Q: A tyrosine lies midway along the strand where a 63-residue minibinder meets its target, ApaG from a BD1-7 clade bacterium.

The target is MSEPQADIEIEVETQYLENESELDQSRYVFAYNIRITNHSPMPIKLVSRYWHITDADEKVQEVNGEGVVGQQPRLEEGQSFQYTSGVILDTPAGIMEGYYDFVSDLGDVIKAPIPPFTLANPASLH

The starting binder is NKVPPFDVALAEDDDDKKVKIRLSDNSEEIIEKNKSLFKELAEIYKENSGLNRDLDIVFEIVK

Co-folded model of the target and the binder:
């Protein structure tokens, strides 16, 4: 059985980096790990990404770029690509969201939304 | 003096068995200023990927 559309799974894990953060300088550092899995029978290539990052003061950072910083991985059926990156906020919490653009071998453009996720210093959640 | 946004992506290099840190900024000062962060990100990447912790880390500046 095949899905009617490309099935691209995006998994996100985040981690507050206490040792890299400097609270007295309003520097809050987070790592995020992304795993992208192509569940469709159609091979796809990651061609661009977009991030919309909002901190607790409603300040916005936006990132646009080709692939994932110099990589345009090609995912065959069942293949995954994983990367880790970092983000620095001026506040102890924030939200990231966005999308990846893929192109299939047939030339179809596929926009895969990244579900919004929270960045938070665990102490700030109390 | 605002610090420009940076974006770091880490990837395995199959030919050399290395963890690459790719930066969108070509400033050596940014790399040196954030060296401990990049090392920690590389360790997190190795752990999440099930990679050997002894793999070397290399930097690549992306235009």
């Amino acid at each position: 059985m095949s899905e009617p559309q490309a099935d691209i799974e995006i998994e996100v894990e985040t981690q507050y980096l206490e040792n890299e953060s400097e609270l007295d300088q309003s520097r809050y550092v987070f790592a995020y790990n992304i795993r992208i899995t192509n569940h469709s029978p159609m091979p796809i290539k990651l061609v661009s990404r977009y991030w919309h990052i909002t901190d607790a003061d409603e300040k916005v950072q936006e990132v646009n770029g080709e692939g994932v910083v110099g990589q345009q991985p090609r995912l065959e059926e069942g293949q995954s690509f994983q990367y880790t990156s970092g983000v620095i906020l001026d506040t102890p919490a924030g939200i990231m969201e966005g999308y990846y653009d893929f192109v299939s071998d047939l030339g179809d453009v596929i926009k895969a939304p990244i579900p919004p996720f929270t960045l938070a210093n665990p102490a700030s959640l109390h | 003096n605002k610090v420009p946004p940076f974006d770091v992506a880490l990837a395995e290099d199959d030919d050399d068995k290395k963890v690459k840190i790719r930066l969108s900024d070509n400033s050596e000062e940014i790399i040196e200023k954030n060296k401990s962060l990049f090392k920690e990100l590389a360790e997190i990447y190795k752990e999440n990927s099930g990679l050997n912790r002894d793999l070397d880390i290399v930097f690549e500046i992306v235009k």

What kind of evidence is there?

A: All structures and binding effects here are predictions, and none of these binders has been made or assayed. The binder lays a strand beside that tyrosine, target Y83, and a helix across the neighbouring sheet. Each mutant is compared with the reference, the best design so far.

Q: What does D7→T/L37→F/V62→L do? Binder D7 forms a salt bridge with target R49, L37 touches target E20 and V29, and V62 meets target V69 and G70.

A: It scores below the reference. No reliable binding arrangement emerges, so no single replacement can be blamed.

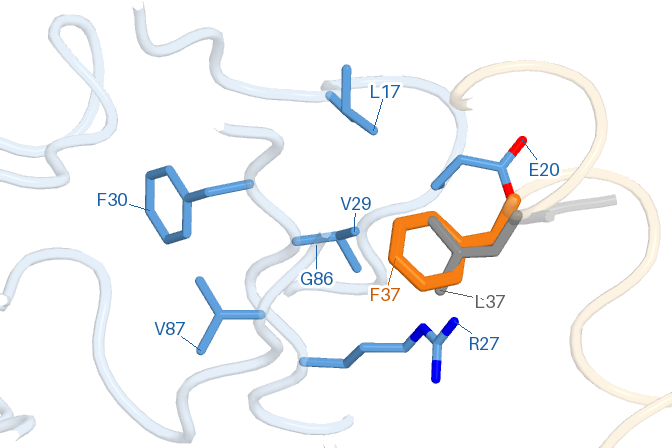
L37→F near target E20 and V29, with the old side chain gray, the new one orange and target residues blue. Dashes in these pictures mark polar contacts in a single prediction; only those that persist from model to model count as bonds in the text.

Q: And E40→K? E40 rests on target L17, near the similarly charged E20.

A: The predicted effect is neutral. Lysine keeps the L17 contact, so the apparent repulsion probably costs little.

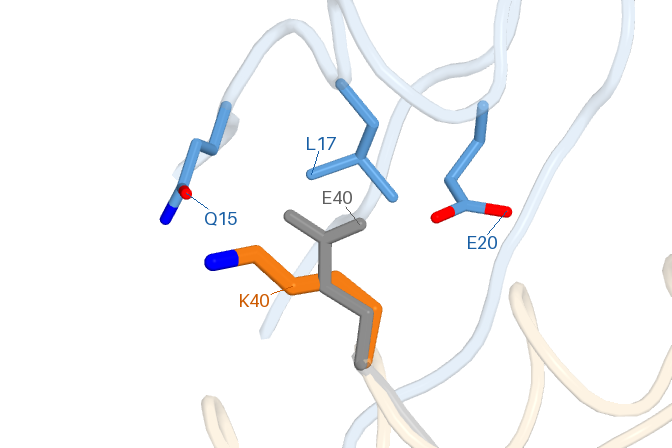
E40→K with target Q15, L17 and E20.

Q: What about P5→D/S36→Y/Y45→V? P5 has no steady partner, S36 hydrogen-bonds to target E20, and Y45 covers target Q82, Y83 and T84.

A: This mutant is predicted to bind more weakly. Its placement is uncertain; losing the broad tyrosine contact is one possible cause.

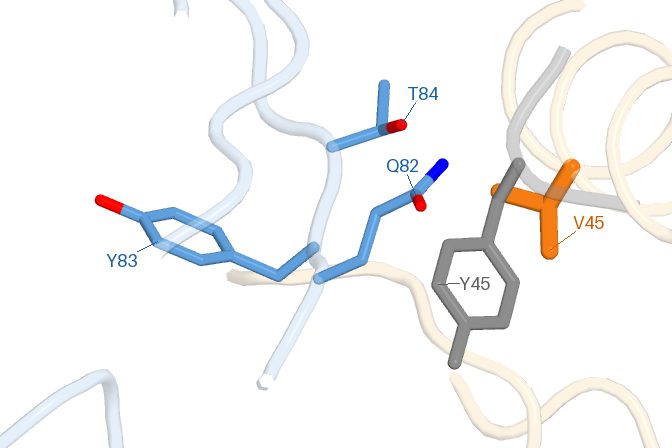
Y45→V with target Q82, Y83 and T84.

Q: How does F6→L fare? This loop phenylalanine leans on target I88.

A: It is predicted to stabilize the complex and becomes the reference. L6 sits against target G86, while binder A11 gains contact with target Y83. A smaller side chain may let the strands settle together.

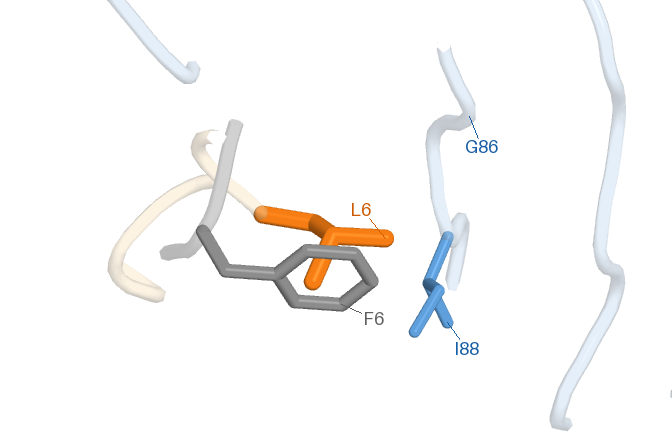
F6→L with target G86 and I88.

Q: And K2→N, in the first strand, where lysine has no lasting target contact?

A: The predicted effect is negative. Asparagine only grazes target K59 and Q61, and binder E12 loses a backbone hydrogen bond to target Q71. The cause is unclear.

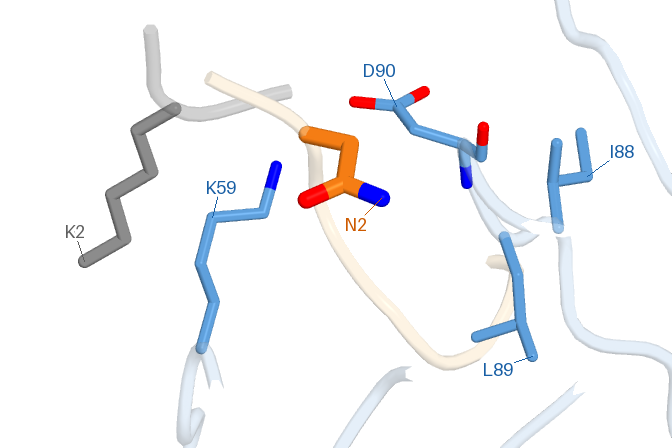
K2→N near target K59 and D90, with the old binder overlaid on the new pose.

Q: What about K2→R/A11→E? K2 is free, while A11 nestles against target F81 and Y83.

A: The pair scores below the reference. R2 finds no partner, and E11 keeps F81 but loses Y83. A carboxylate probably suits this aromatic patch poorly.

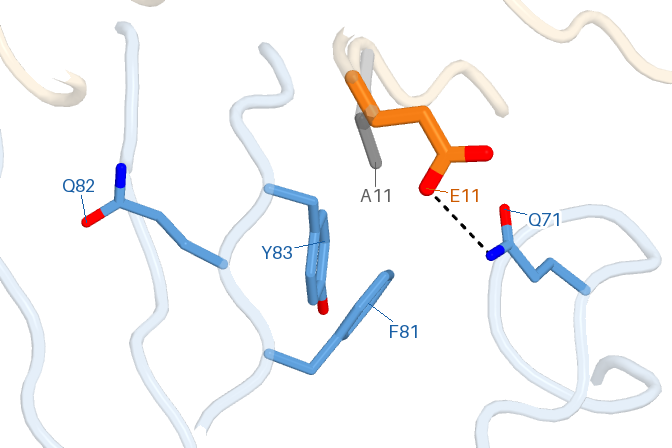
A11→E with target Q71, F81 and Y83.

Q: What does P4→R do? This first-strand proline makes no steady contact.

A: It is predicted to destabilize the complex severely. R4 gains a backbone hydrogen bond with target I88 while the E12 bond to target Q71 disappears, which hardly explains so large a drop.

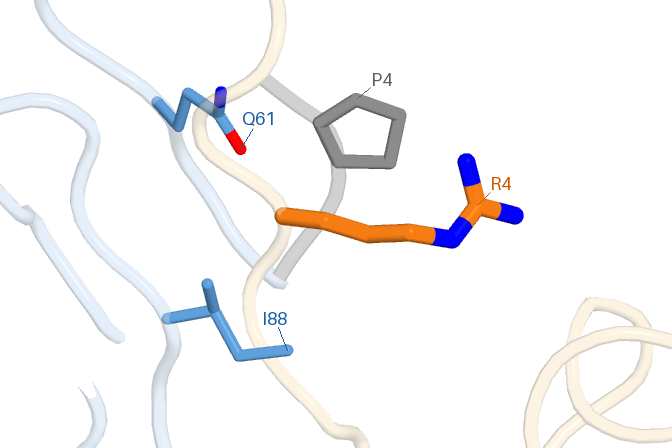
P4→R near target Q61 and I88, with the old binder overlaid on the new pose.

Q: And N1→G/V3→I/A11→E? Of the three, only A11 holds the target, at F81 and Y83.

A: Weaker binding is predicted. G1 brushes target D90 and I3 reaches target I88, but E11 exchanges Y83 for Q71, again abandoning an aromatic contact.

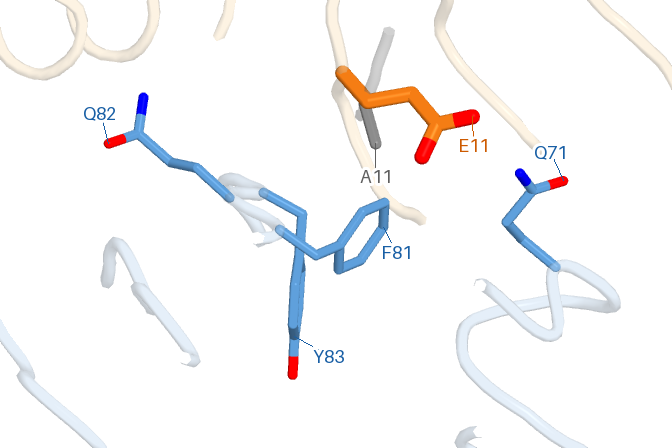
A11→E with target Q71, F81 and Y83.

Q: What about just N1→G/V3→I, at those two unengaged positions?

A: It scores level with the reference, and neither new residue holds the target. That singles out A11→E as the liability in the previous mutant.

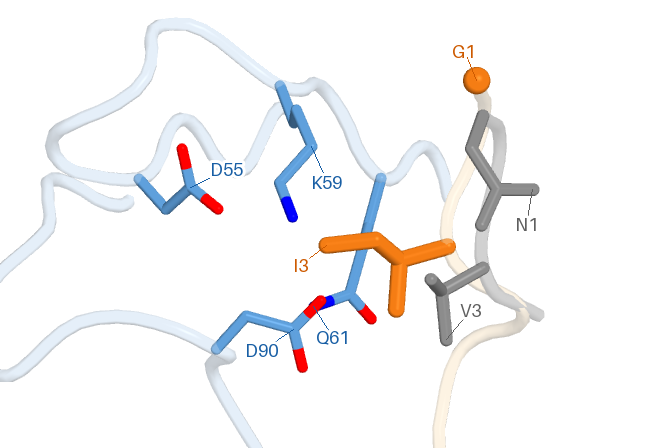
N1→G/V3→I with target D55, K59, Q61 and D90.

Q: And V3→I/L10→V? V3 is free, and L10 pairs backbone to backbone with target T84.

A: This mutant is predicted to bind more tightly and becomes the reference. V10 keeps the pairing and adds side-chain contact with T84, while I3 skims target Q61 and D90. Valine favors strands and is the likelier contributor, since V3→I made no difference alongside N1→G.

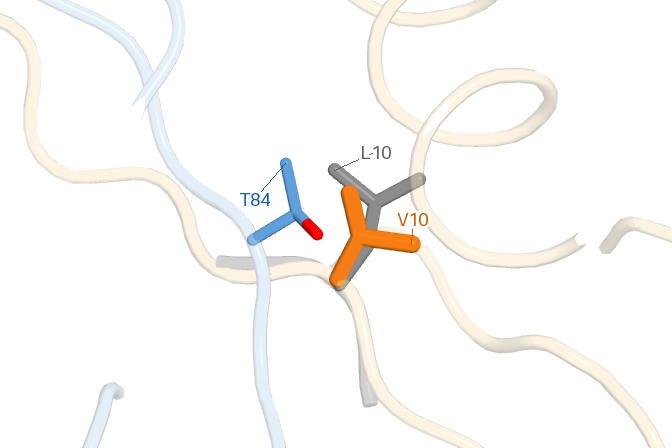
L10→V with target T84.

Q: How does N1→G/A11→E fare now? N1 is unengaged, and A11 still touches target F81 and Y83.

A: It scores below the reference. G1 stays free, and E11 again trades Y83 for Q71, reinforcing the inference that glutamate fits badly here.

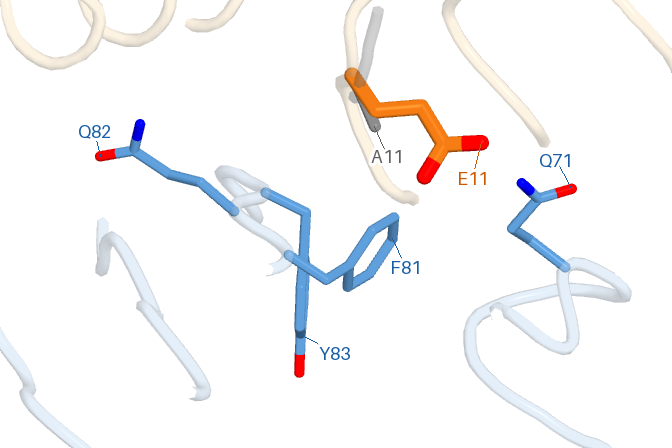
A11→E with target Q71, F81 and Y83.

Q: What about I3→V/V10→A/L37→I? I3 grazes target Q61 and D90, V10 lies on target T84, and L37 meets target E20 and V29.

A: The predicted effect is strongly negative. V3 touches target I88 and I37 keeps both partners, but A10 retains only the backbone bond. Alanine may be too small there, though the replacements are not separated.

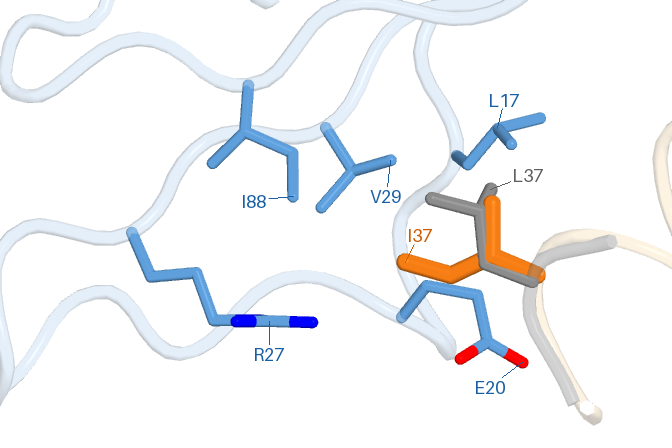
L37→I with target E20, R27 and V29.

Q: And V8→L/L41→Y/I44→Y? V8 has a backbone hydrogen bond to target S85. In the helix, L41 covers target A31 and T84 through G86, and I44 touches target L17.

A: This mutant scores far below the reference. Y44 spreads over the sheet, bonding to the backbone of target E13 and T14, but L8 loses the S85 bond and Y41 leaves T84 and S85. Two bulky rings may push the binder away from that strand.

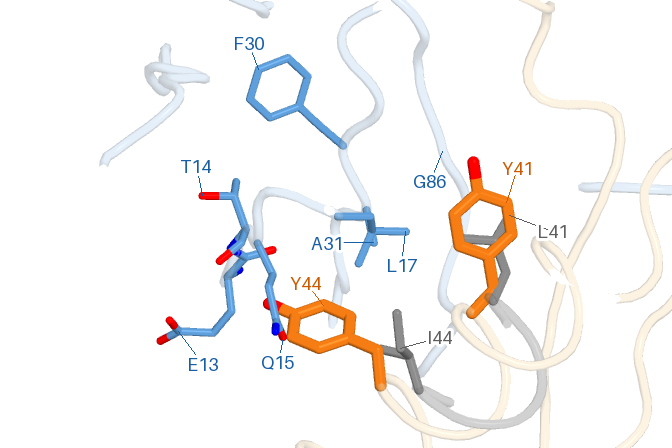
L41→Y/I44→Y with target E13, T14, L17 and A31.

Q: What does V10→I/A11→I do? V10 pairs with target T84, and A11 meets target F81 and Y83.

A: It is predicted to destabilize the complex. Those contacts survive and I11 also reaches target Q71, but binder R22 loses its hydrogen bond to Q71. The larger side chains may crowd this edge.

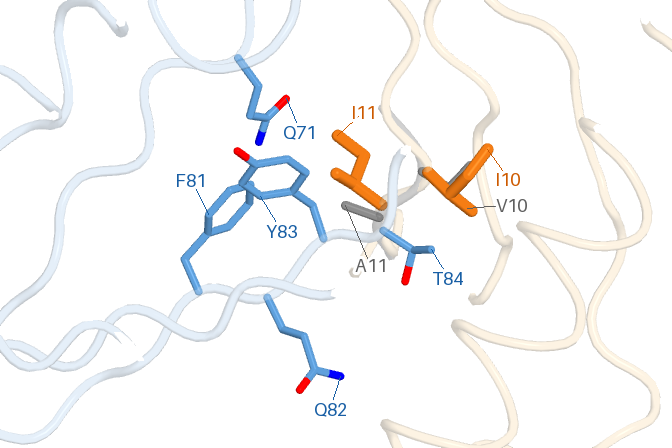
V10→I/A11→I with target Q71, F81, Y83 and T84.

Q: And D7→S/V10→M, changing the partners of target R49 and T84, respectively?

A: Much weaker binding is predicted, with no dependable docking arrangement. Removing the salt bridge or putting a long, flexible side chain in the strand could be responsible.

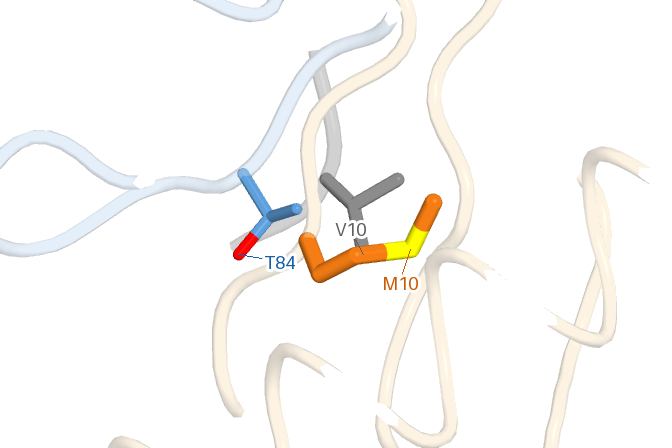
V10→M with target T84.

Q: What about N1→G/K2→N/P4→R? N1 and P4 lack steady partners, and K2 just brushes target V60.

A: It scores above the reference and takes its place. G1 grazes target K59 and D90, N2 pairs its backbone with D90, and R4 does so with target I88, despite the positive R27 nearby. Binder I3 gains target I53, T54 and D55.

K2→N and P4→R each scored below an earlier reference alone. Together, with G1, I3 and V10 present, they seem to let the first strand seat against the target, helped by a backbone NH that proline lacks.

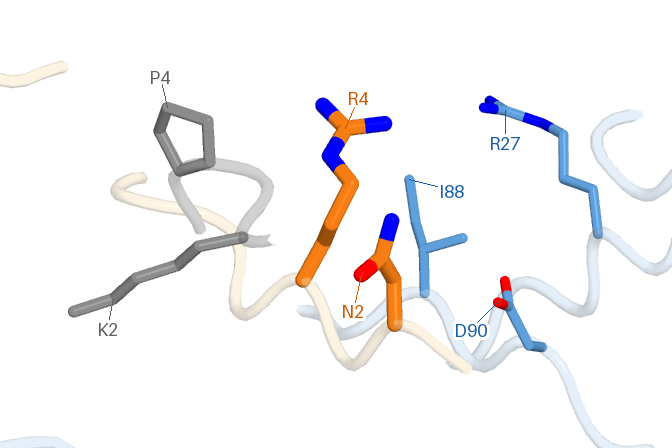
K2→N/P4→R near target R27, I88 and D90, with the old binder overlaid on the new pose.

Q: And A9→L/L41→F/S49→N? A9 touches target V68 and V69, L41 covers target A31, T84 and S85, and S49 hydrogen-bonds to target Q82.

A: Predicted binding is essentially unchanged, so the reference stays. L9 adds target F81 and Y83, and F41 adds L17 and G86, but N49 loses the hydrogen bond. Gains and losses may cancel.

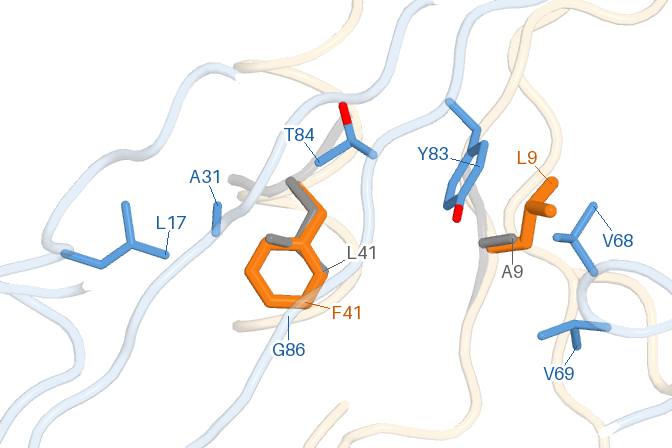
A9→L/L41→F with target L17, A31, V69 and Y83.

Q: How about V8→I/L37→M/E40→Q? V8 bonds to target S85, L37 touches target V29 and bonds to E20 through its backbone, and E40 rests on target L17.

A: The predicted effect is negative. I8 and Q40 keep those partners, but M37 loses the E20 bond and binder I44 slips off L17. The helix may sit less snugly.

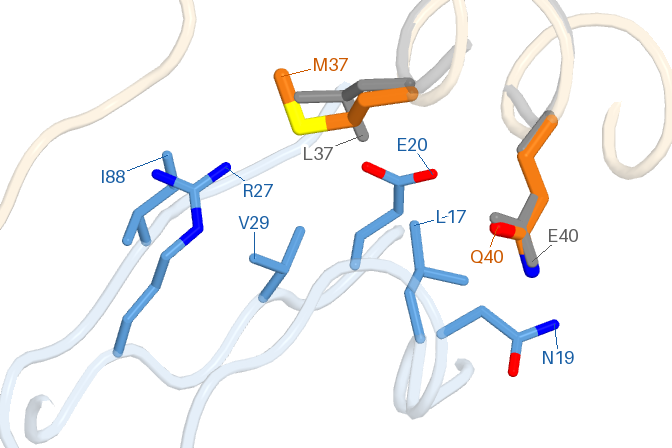
L37→M/E40→Q with target L17, E20 and V29.

Q: And I3→M/R4→L/N48→E? I3 fills a patch including target I53, T54 and L89, R4 pairs with and leans on target I88, and N48 touches target N33.

A: This mutant scores below the reference. M3 loses I53 and T54, L4 keeps only the backbone bond, and N2 loses its pairing with target D90, suggesting a loosened first strand. E48 also meets target E13, another acid.

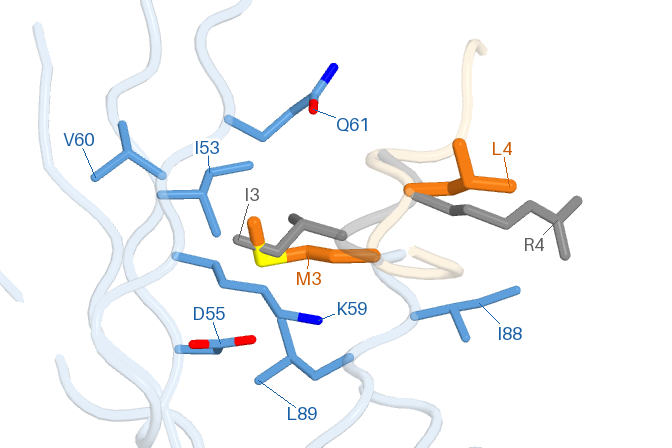
I3→M/R4→L with target I53, Q61, I88 and L89.

Q: Which design is best overall?

A: The one carrying N1→G/K2→N/V3→I/P4→R/F6→L/L10→V. It scores far above the start, with a confidently modelled interface.

Its sequence is GNIRPLDVAVAEDDDDKKVKIRLSDNSEEIIEKNKSLFKELAEIYKENSGLNRDLDIVFEIVK

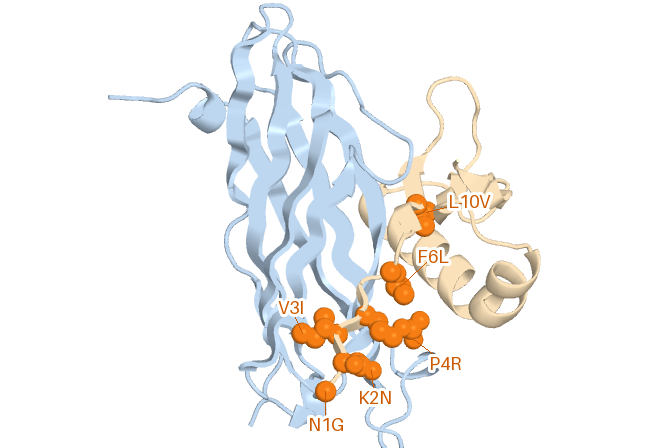
The final complex, with the target pale blue, the binder pale orange and side chains changed from the start as orange spheres.

Q: What does this target want from a binder?

A: The predictions favor extended backbone pairing: binder positions 2, 4, 6 and 10 with target D90, I88, G86 and T84. They favor isoleucine at 3 between target I53 and L89, leucine over phenylalanine at 6, valine at 10, and alanine at 11 against target F81 and Y83. N2 and R4 are favored only in combination. The best design also keeps nonpolar L37, L41 and I44 on the sheet, with Y45 over target Q82 and Y83.

The predictions argue most clearly against glutamate at 11. Replacing D7 or L37, changing V10, or placing tyrosines at 41 and 44 also looks unfavorable, though that evidence comes only from combined replacements.